The target is a bacterial cyclophilin TM1367-like domain-containing protein.

Target sequence: MPTPIRIVIKNLTLRAELNDSETAQAIASALPIESKANWWGDEIYFSTSVACDPAADARAEFEVGELGYWPPANAFCIFYGPTPISNGGKPKMANRGNPIGWVSDDTEKLHKLNKAATVRVELDQPEEEVSDGDC

Starting nanobody, numbered sequentially along its chain: EVQLVESGGGLVQAGGSLRLFCAASGFIPGAFLDAWLRQAPGKRREWVALILDEPYTWYADSVKDRFTISRDNAKNTVSLQMNSLKPEDTAIYFCARLLWDVGFLWGQGTQVTVSS

This is the structural model for those sequences.
Amino acid sequence: MPTPIRIVIKNLTLRAELNDSETAQAIASALPIESKANWWGDEIYFSTSVACDPAADARAEFEVGELGYWPPANAFCIFYGPTPISNGGKPKMANRGNPIGWVSDDTEKLHKLNKAATVRVELDQPEEEVSDGDC
Amino acid sequence: EVQLVESGGGLVQAGGSLRLFCAASGFIPGAFLDAWLRQAPGKRREWVALILDEPYTWYADSVKDRFTISRDNAKNTVSLQMNSLKPEDTAIYFCARLLWDVGFLWGQGTQVTVSS
């Protein structure tokens, strides 16, 4: 089952979904995550406490709006355009990473963010049994 | 206090070769990624090559098959072998290193000039 999340960077909130992969579910279990955002071209990334190996479906090329996980730095990655090593406009990770989901909202707003921001990822649920529960 | 220092730049004729070196001074950190970038006059800085601890390398199309990035973990150095140099390769070359909990460290650059 996809896991709805929200990604908060400064005053911007994006709806997204984590997929059912082992990596994505490990991230879901570690939410909420708060970290310092970093930029690499049109990619925002930040370290997490979640350590996972490369998955069987790990790949280097991603799509605009796709979420990835980069094992060397335990990093959550948000792709919204080309990275410095991209060919042909698609986002490209340095080597390969695990696909973990998708942003549900329009990613165009990300192009307007200033650098040096805190990022927070949390479950996208009302205050019920999920987000404030005794996990 | 950790610094990256490039060396090996200079003047070379087209078709020639140079080998650049990048040494980290001080403590030897755990690095995820080492890279070479370059900036030609009047151009934006561009990524040229990168290498990870796994046997993964990447090269810009403009240098593929002519440049080779290498890492020597025992000496804490990264090198860039540049063959079949063209005048278009003229630039200041920078090394970079991505470190856990620090981010990217950058060198100060070394000039490479390729005469026609």

All structures and binding outcomes here are computed predictions, and none has been measured.

## Mutant 1

The starting nanobody is the first template, meaning the best design so far. Its CDR2 residue Leu52 rests against target Trp70 and Asn95. What does changing Leu52 to Tyr do?

Result: The mutant is predicted to bind more weakly, with no reliable pose. The aromatic ring may be too bulky here.

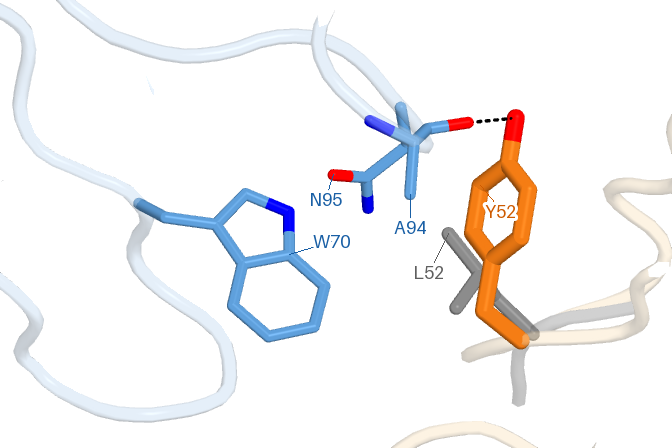
Leu52 to Tyr beside target Trp70, Ala94 and Asn95, with the old side chain gray, the new one orange and target residues blue. Here and below, any dashes link polar atoms that lie close in one sampled model; the text follows the consensus of the predictions, so the two can differ.

## Mutant 2

In CDR3, binder Leu98 touches target Trp70. How does Leu98 to Arg fare?

Result: It underperforms in silico and finds no convincing placement. A long, charged side chain probably sits poorly against this aromatic surface.

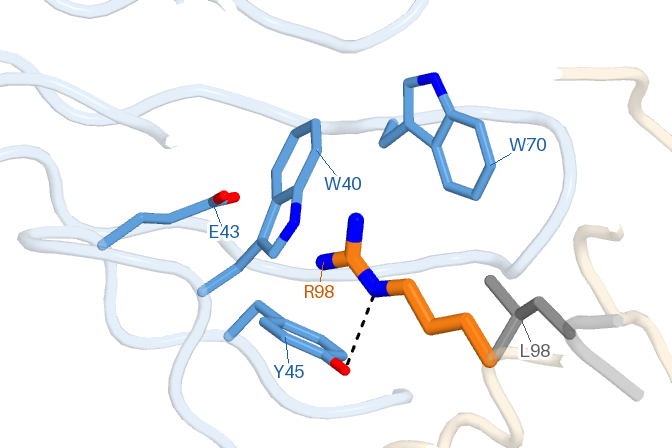
Leu98 to Arg with target Trp40, Glu43, Tyr45 and Trp70.

## Mutant 3

Binder Phe32, in CDR1, lies against target Pro72 and Ala73. What follows from Phe32 to Tyr, which adds a hydroxyl?

Result: A predicted gain makes this the template. Tyr32 holds no consistent target contact in this model, while binder Leu52 now reaches target Ala94. These contacts do not clearly explain the improvement.

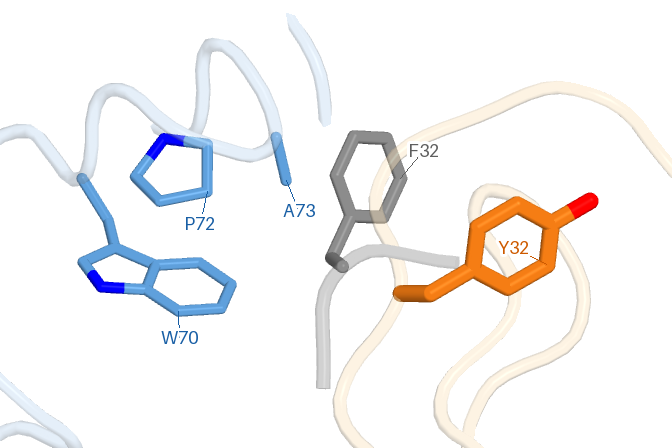
Phe32 to Tyr near target Trp70, Pro72 and Ala73.

## Mutant 4

Binder Leu98 now touches both Tyr45 and Trp70 of the target. What is the effect of Leu98 to Lys?

Result: The predicted loss is large, and the pose is uncertain. As with arginine, the likely cost is partly burying a long, positive side chain.

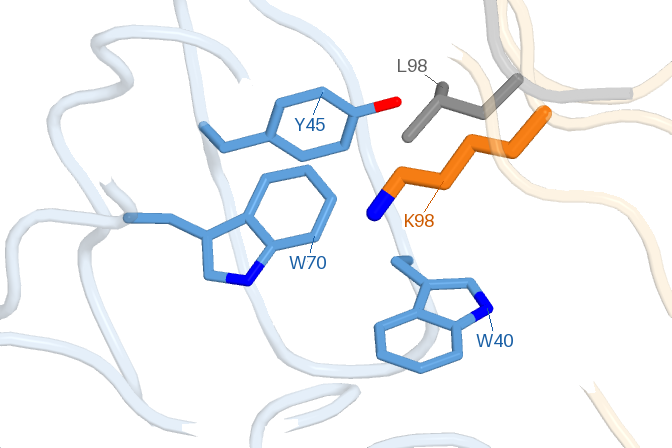
Leu98 to Lys with target Trp40, Tyr45 and Trp70.

## Mutant 5

Binder Leu52 contacts target Trp70, Ala94 and Asn95. How does the shorter side chain of Leu52 to Val compare?

Result: The mutant is predicted to bind more tightly and becomes the template. Val52 keeps Trp70 and Asn95, though not Ala94 in this model. Together with the tyrosine result, this suggests a tight space suited to a compact side chain.

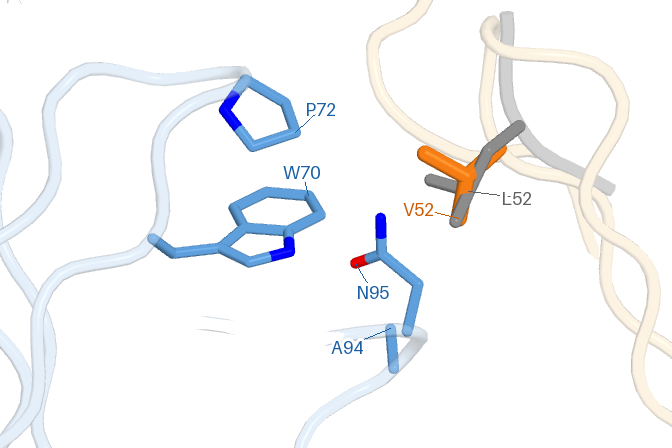
Leu52 to Val among target Trp70, Pro72, Ala94 and Asn95.

## Mutant 6

Binder Phe104, in CDR3, leans on target Trp40. What happens with Phe104 to Ala?

Result: The substitution is predicted to be strongly deleterious, leaving no dependable pose. A methyl group presumably cannot replace the ring's contact with tryptophan.

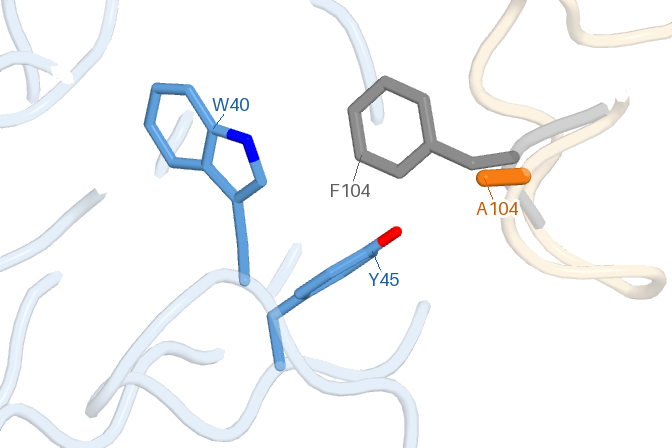
Phe104 to Ala beside target Trp40 and Tyr45.

## Mutant 7

In CDR2, binder Leu50 nestles against target Trp40 and Ile85. What does Leu50 to Pro do?

Result: Predicted binding is much weaker, and the complex cannot be modelled reliably. Proline offers less nonpolar reach and may also distort the backbone.

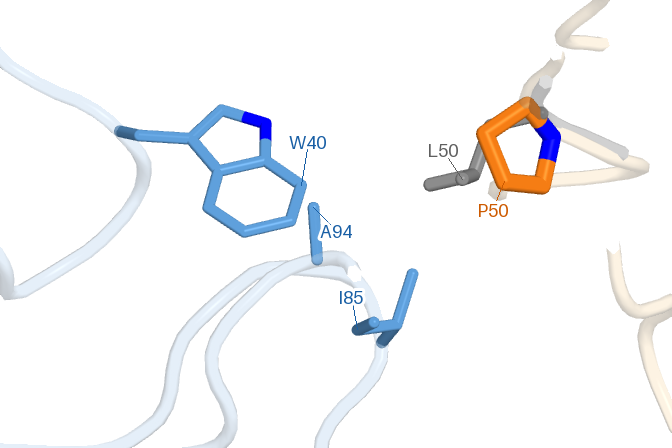
Leu50 to Pro, overlaid on the template's pose, with target Trp40, Ile85 and Ala94.

## Mutant 8

Binder Tyr56, in CDR2, lies along target Ala94 and Asn95. How does Tyr56 to Arg perform?

Result: It underperforms badly in silico, without a credible pose. Repulsion from nearby target Arg96 is a plausible cause.

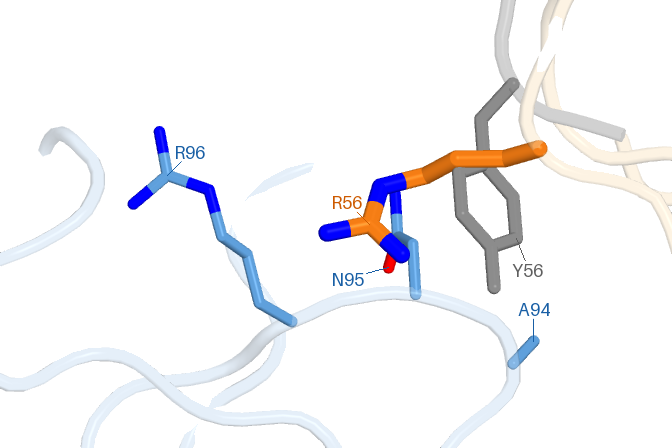
Tyr56 to Arg near target Ala94, Asn95 and Arg96.

## Mutant 9

In the binder's CDR3, Leu98 touches target Tyr45 and Trp70, Trp100 touches Ser47, and Val102 grazes Lys36. What comes of combining Leu98 to Asp, Trp100 to Phe and Val102 to Gly?

Result: There is a large predicted loss and no trustworthy pose. Burying a charge, shrinking a ring and loosening the loop could each contribute, but their effects cannot be separated.

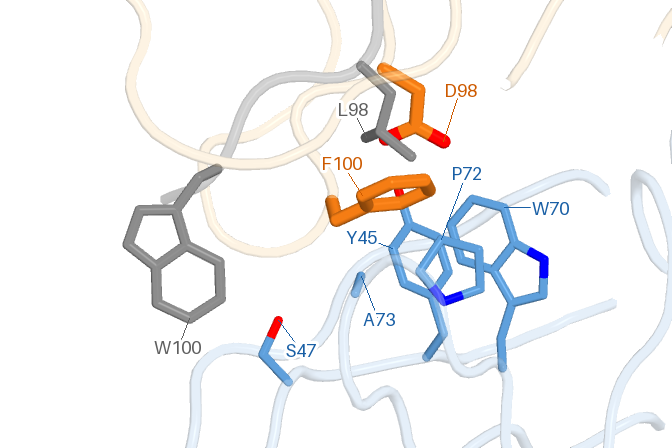
Trp100 to Phe and Leu98 to Asp, overlaid on the template's pose, with target Tyr45, Ser47, Trp70, Pro72 and Ala73.

## Mutant 10

In the template's current model, Tyr32 touches target Trp70, Pro72 and Ala73, Tyr56 touches Ala94 and Asn95, and Trp100 touches Ser47. What about Tyr32 to Trp, Tyr56 to Gln and Trp100 to Leu together?

Result: The combination is predicted to be deleterious. Trp32 hydrogen-bonds to the Pro72 backbone and keeps Ala73 but loses Trp70. Gln56 hydrogen-bonds to Asn95 but loses Ala94, and Leu100 trades Ser47 for Ala73. Lost packing may outweigh the new bonds, though no single substitution can be blamed.

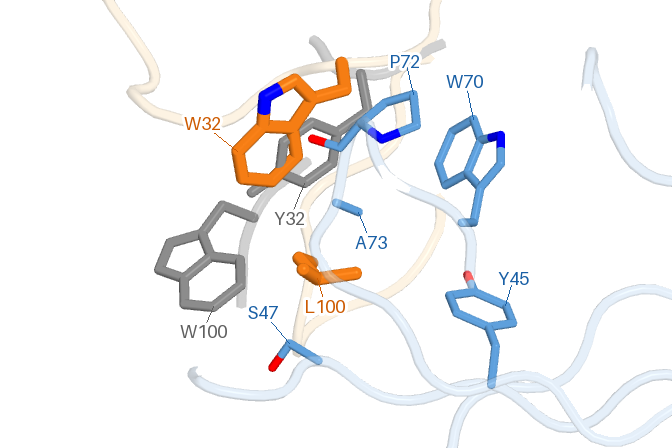
Tyr32 to Trp and Trp100 to Leu with target Tyr45, Ser47, Trp70, Pro72 and Ala73.

## Mutant 11

Binder Leu50 sits against target Trp40 and Ile85. What is the outcome of Leu50 to Ser?

Result: The mutant is predicted to bind far more weakly, and its placement is unresolved. Serine and proline both fall short, which suggests this hydrophobic patch needs leucine's nonpolar bulk.

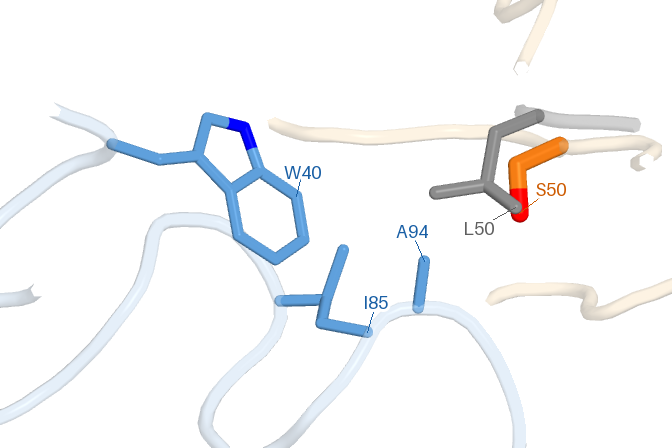
Leu50 to Ser with target Trp40, Ile85 and Ala94.

## Mutant 12

Binder Tyr32 contacts target Trp70, Pro72 and Ala73, Tyr56 contacts Ala94 and Asn95, and Leu98 contacts Tyr45 and Trp70. How do Tyr32 to Glu, Tyr56 to Asp and Leu98 to His fare together?

Result: The mutant outperforms by a wide margin in silico and becomes the template. Glu32 retains all three contacts. Asp56 gives up Ala94 but hydrogen-bonds to Asn95 and forms a salt bridge with target Arg96. His98 leaves Trp70 and both touches and hydrogen-bonds to Tyr45. Binder Leu50 also gains target Ala94, and Trp100 gains Ala73. Well-matched polar partners probably help, but the credit belongs to the set.

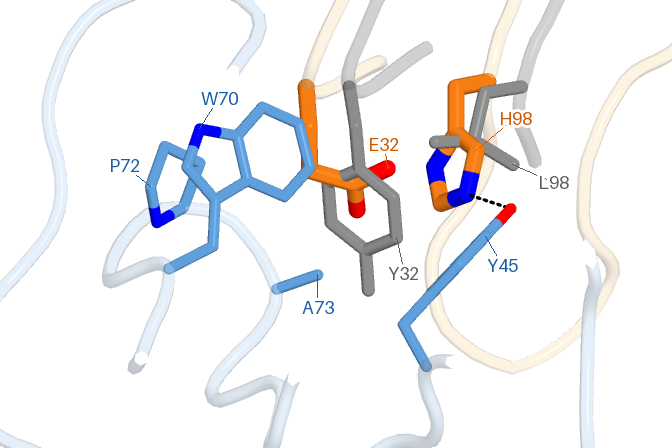
Tyr32 to Glu and Leu98 to His with target Tyr45, Trp70, Pro72 and Ala73.

## Mutant 13

Binder Glu32 touches target Trp70, Pro72 and Ala73, Leu33 touches Trp70, and Asp56 pairs with Asn95 and Arg96. What follows from Glu32 to Tyr, Leu33 to Phe and Asp56 to Tyr?

Result: A large loss is predicted, with no settled pose. Removing both acids, and with them the salt bridge, may be responsible, but Phe33 could also crowd Trp70.

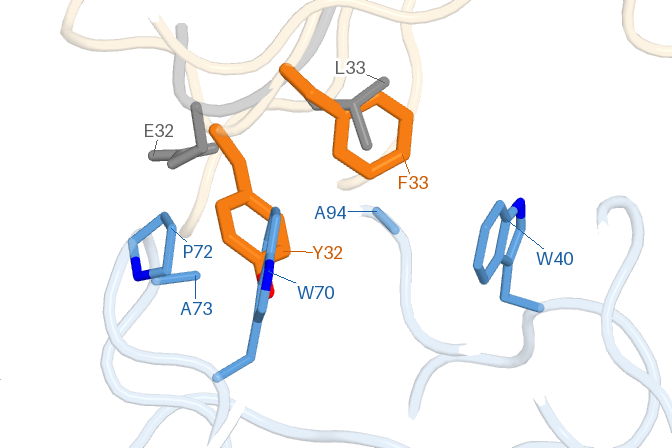
Glu32 to Tyr and Leu33 to Phe, overlaid on the template's pose, with target Trp40, Trp70, Pro72, Ala73 and Ala94.

## Mutant 14

Binder Glu32 rests on target Trp70, Pro72 and Ala73. What does Glu32 to Gln, which keeps the shape but removes the charge, do?

Result: Predicted binding weakens, although Gln32 touches the same three residues. The negative charge seems useful, but the contacts do not show why.

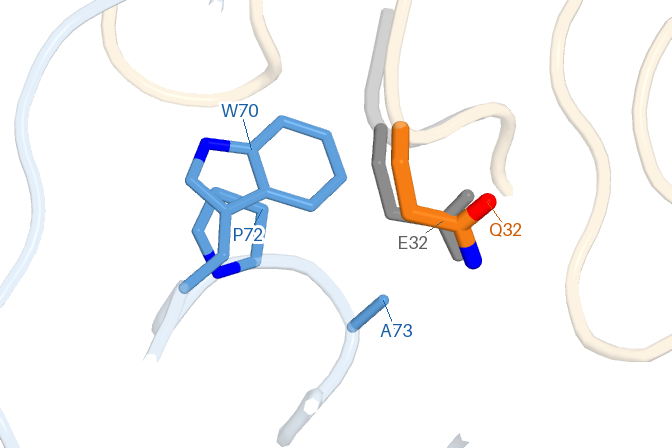
Glu32 to Gln beside target Trp70, Pro72 and Ala73.

## Mutant 15

Binder Phe104 lies against target Trp40. How does Phe104 to Leu compare?

Result: It underperforms in silico, and Leu104 only brushes Trp40. With alanine also losing, a broad aromatic face appears to matter more than being nonpolar alone.

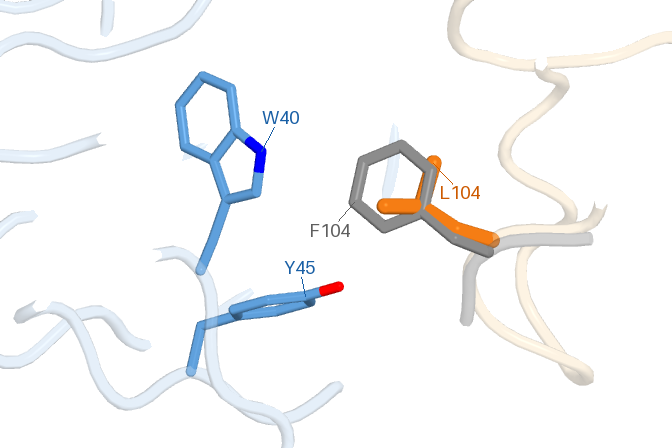
Phe104 to Leu beside target Trp40 and Tyr45.

## Mutant 16

Binder Leu50 touches target Trp40, Ile85 and Ala94, Asp56 engages Asn95 and Arg96, and Gly103 in CDR3 skims Asn38 and Tyr45. What is the effect of Leu50 to Pro, Asp56 to Ile and Gly103 to Thr?

Result: The set is predicted to be highly deleterious and yields no reliable pose. Pro50 alone already gave a large predicted loss, and isoleucine cannot form a salt bridge. The role of Thr103 is unknown.

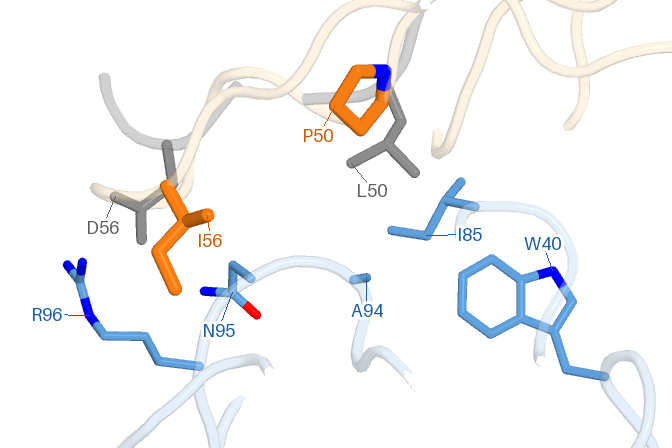
Leu50 to Pro and Asp56 to Ile, overlaid on the template's pose, with target Trp40, Ile85, Ala94, Asn95 and Arg96.

## Mutant 17

Binder Val52 now fits among target Trp70, Pro72, Ala94 and Asn95. What happens with Val52 to Thr, which swaps a methyl for a hydroxyl?

Result: The mutant is predicted to bind much more weakly. Thr52 keeps only Asn95. Since the two side chains are similar in size, the site probably needs nonpolar character as well as compactness.

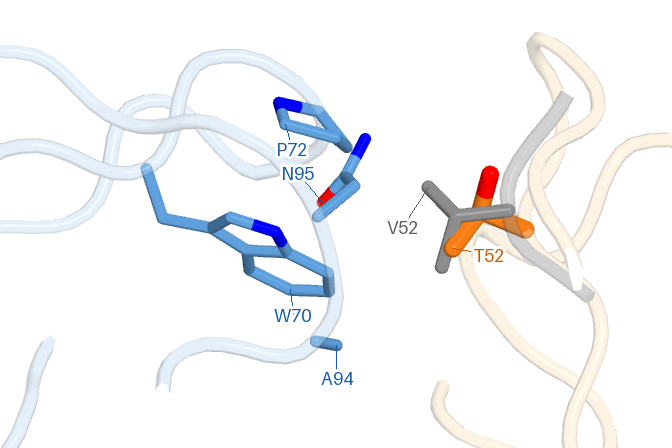
Val52 to Thr among target Trp70, Pro72, Ala94 and Asn95.

## Mutant 18

Binder Gly103 makes only faint contact with target Asn38 and Tyr45. What does Gly103 to Asn bring?

Result: The outcome is a predicted loss. Asn103 grazes the same residues plus target Trp39, with no firm contact. The loop may prefer glycine's flexibility, though the contacts leave this open.

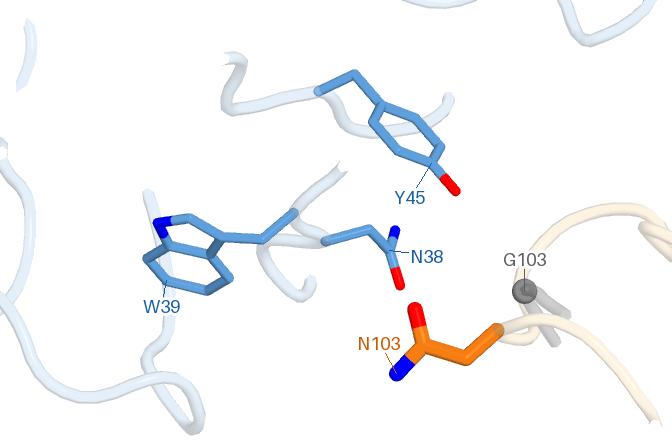
Gly103 to Asn near target Asn38, Trp39 and Tyr45.

## The best design and what the predictions favor

Mutant 12 is the best design, predicted to bind far more tightly than the start, with a confidently modelled interface. It carries Phe32 to Glu (by way of Tyr), Leu52 to Val, Tyr56 to Asp and Leu98 to His.

Its sequence: EVQLVESGGGLVQAGGSLRLFCAASGFIPGAELDAWLRQAPGKRREWVALIVDEPDTWYADSVKDRFTISRDNAKNTVSLQMNSLKPEDTAIYFCARHLWDVGFLWGQGTQVTVSS

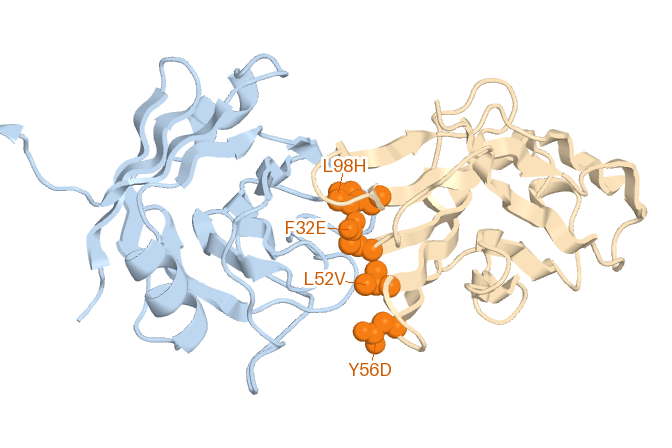
The whole complex, with the target pale blue, the binder pale orange and side chains that differ from the start as orange spheres.

The predictions favor nonpolar side chains of matched size around target Trp40, Trp70 and Ile85: leucine at binder position 50, compact valine at 52 and aromatic phenylalanine at 104. Binder Leu33 on Trp70, Trp47 on Trp40 and Pro84, and Trp58 on Ile85 complete this surface. Binder Trp100 hydrogen-bonds to target Ser47 and the Ala73 backbone. None of these last four was tested alone.

The favored polar residues, gained as a group, are Asp56 facing target Asn95 and Arg96, His98 facing Tyr45, and Glu32, which outperforms glutamine in silico beside Trp70, Pro72 and Ala73.

The predictions argue against arginine at binder position 56, arginine or lysine at 98, proline or serine at 50, bulky or polar residues at 52, smaller side chains at 104, and asparagine in place of Gly103.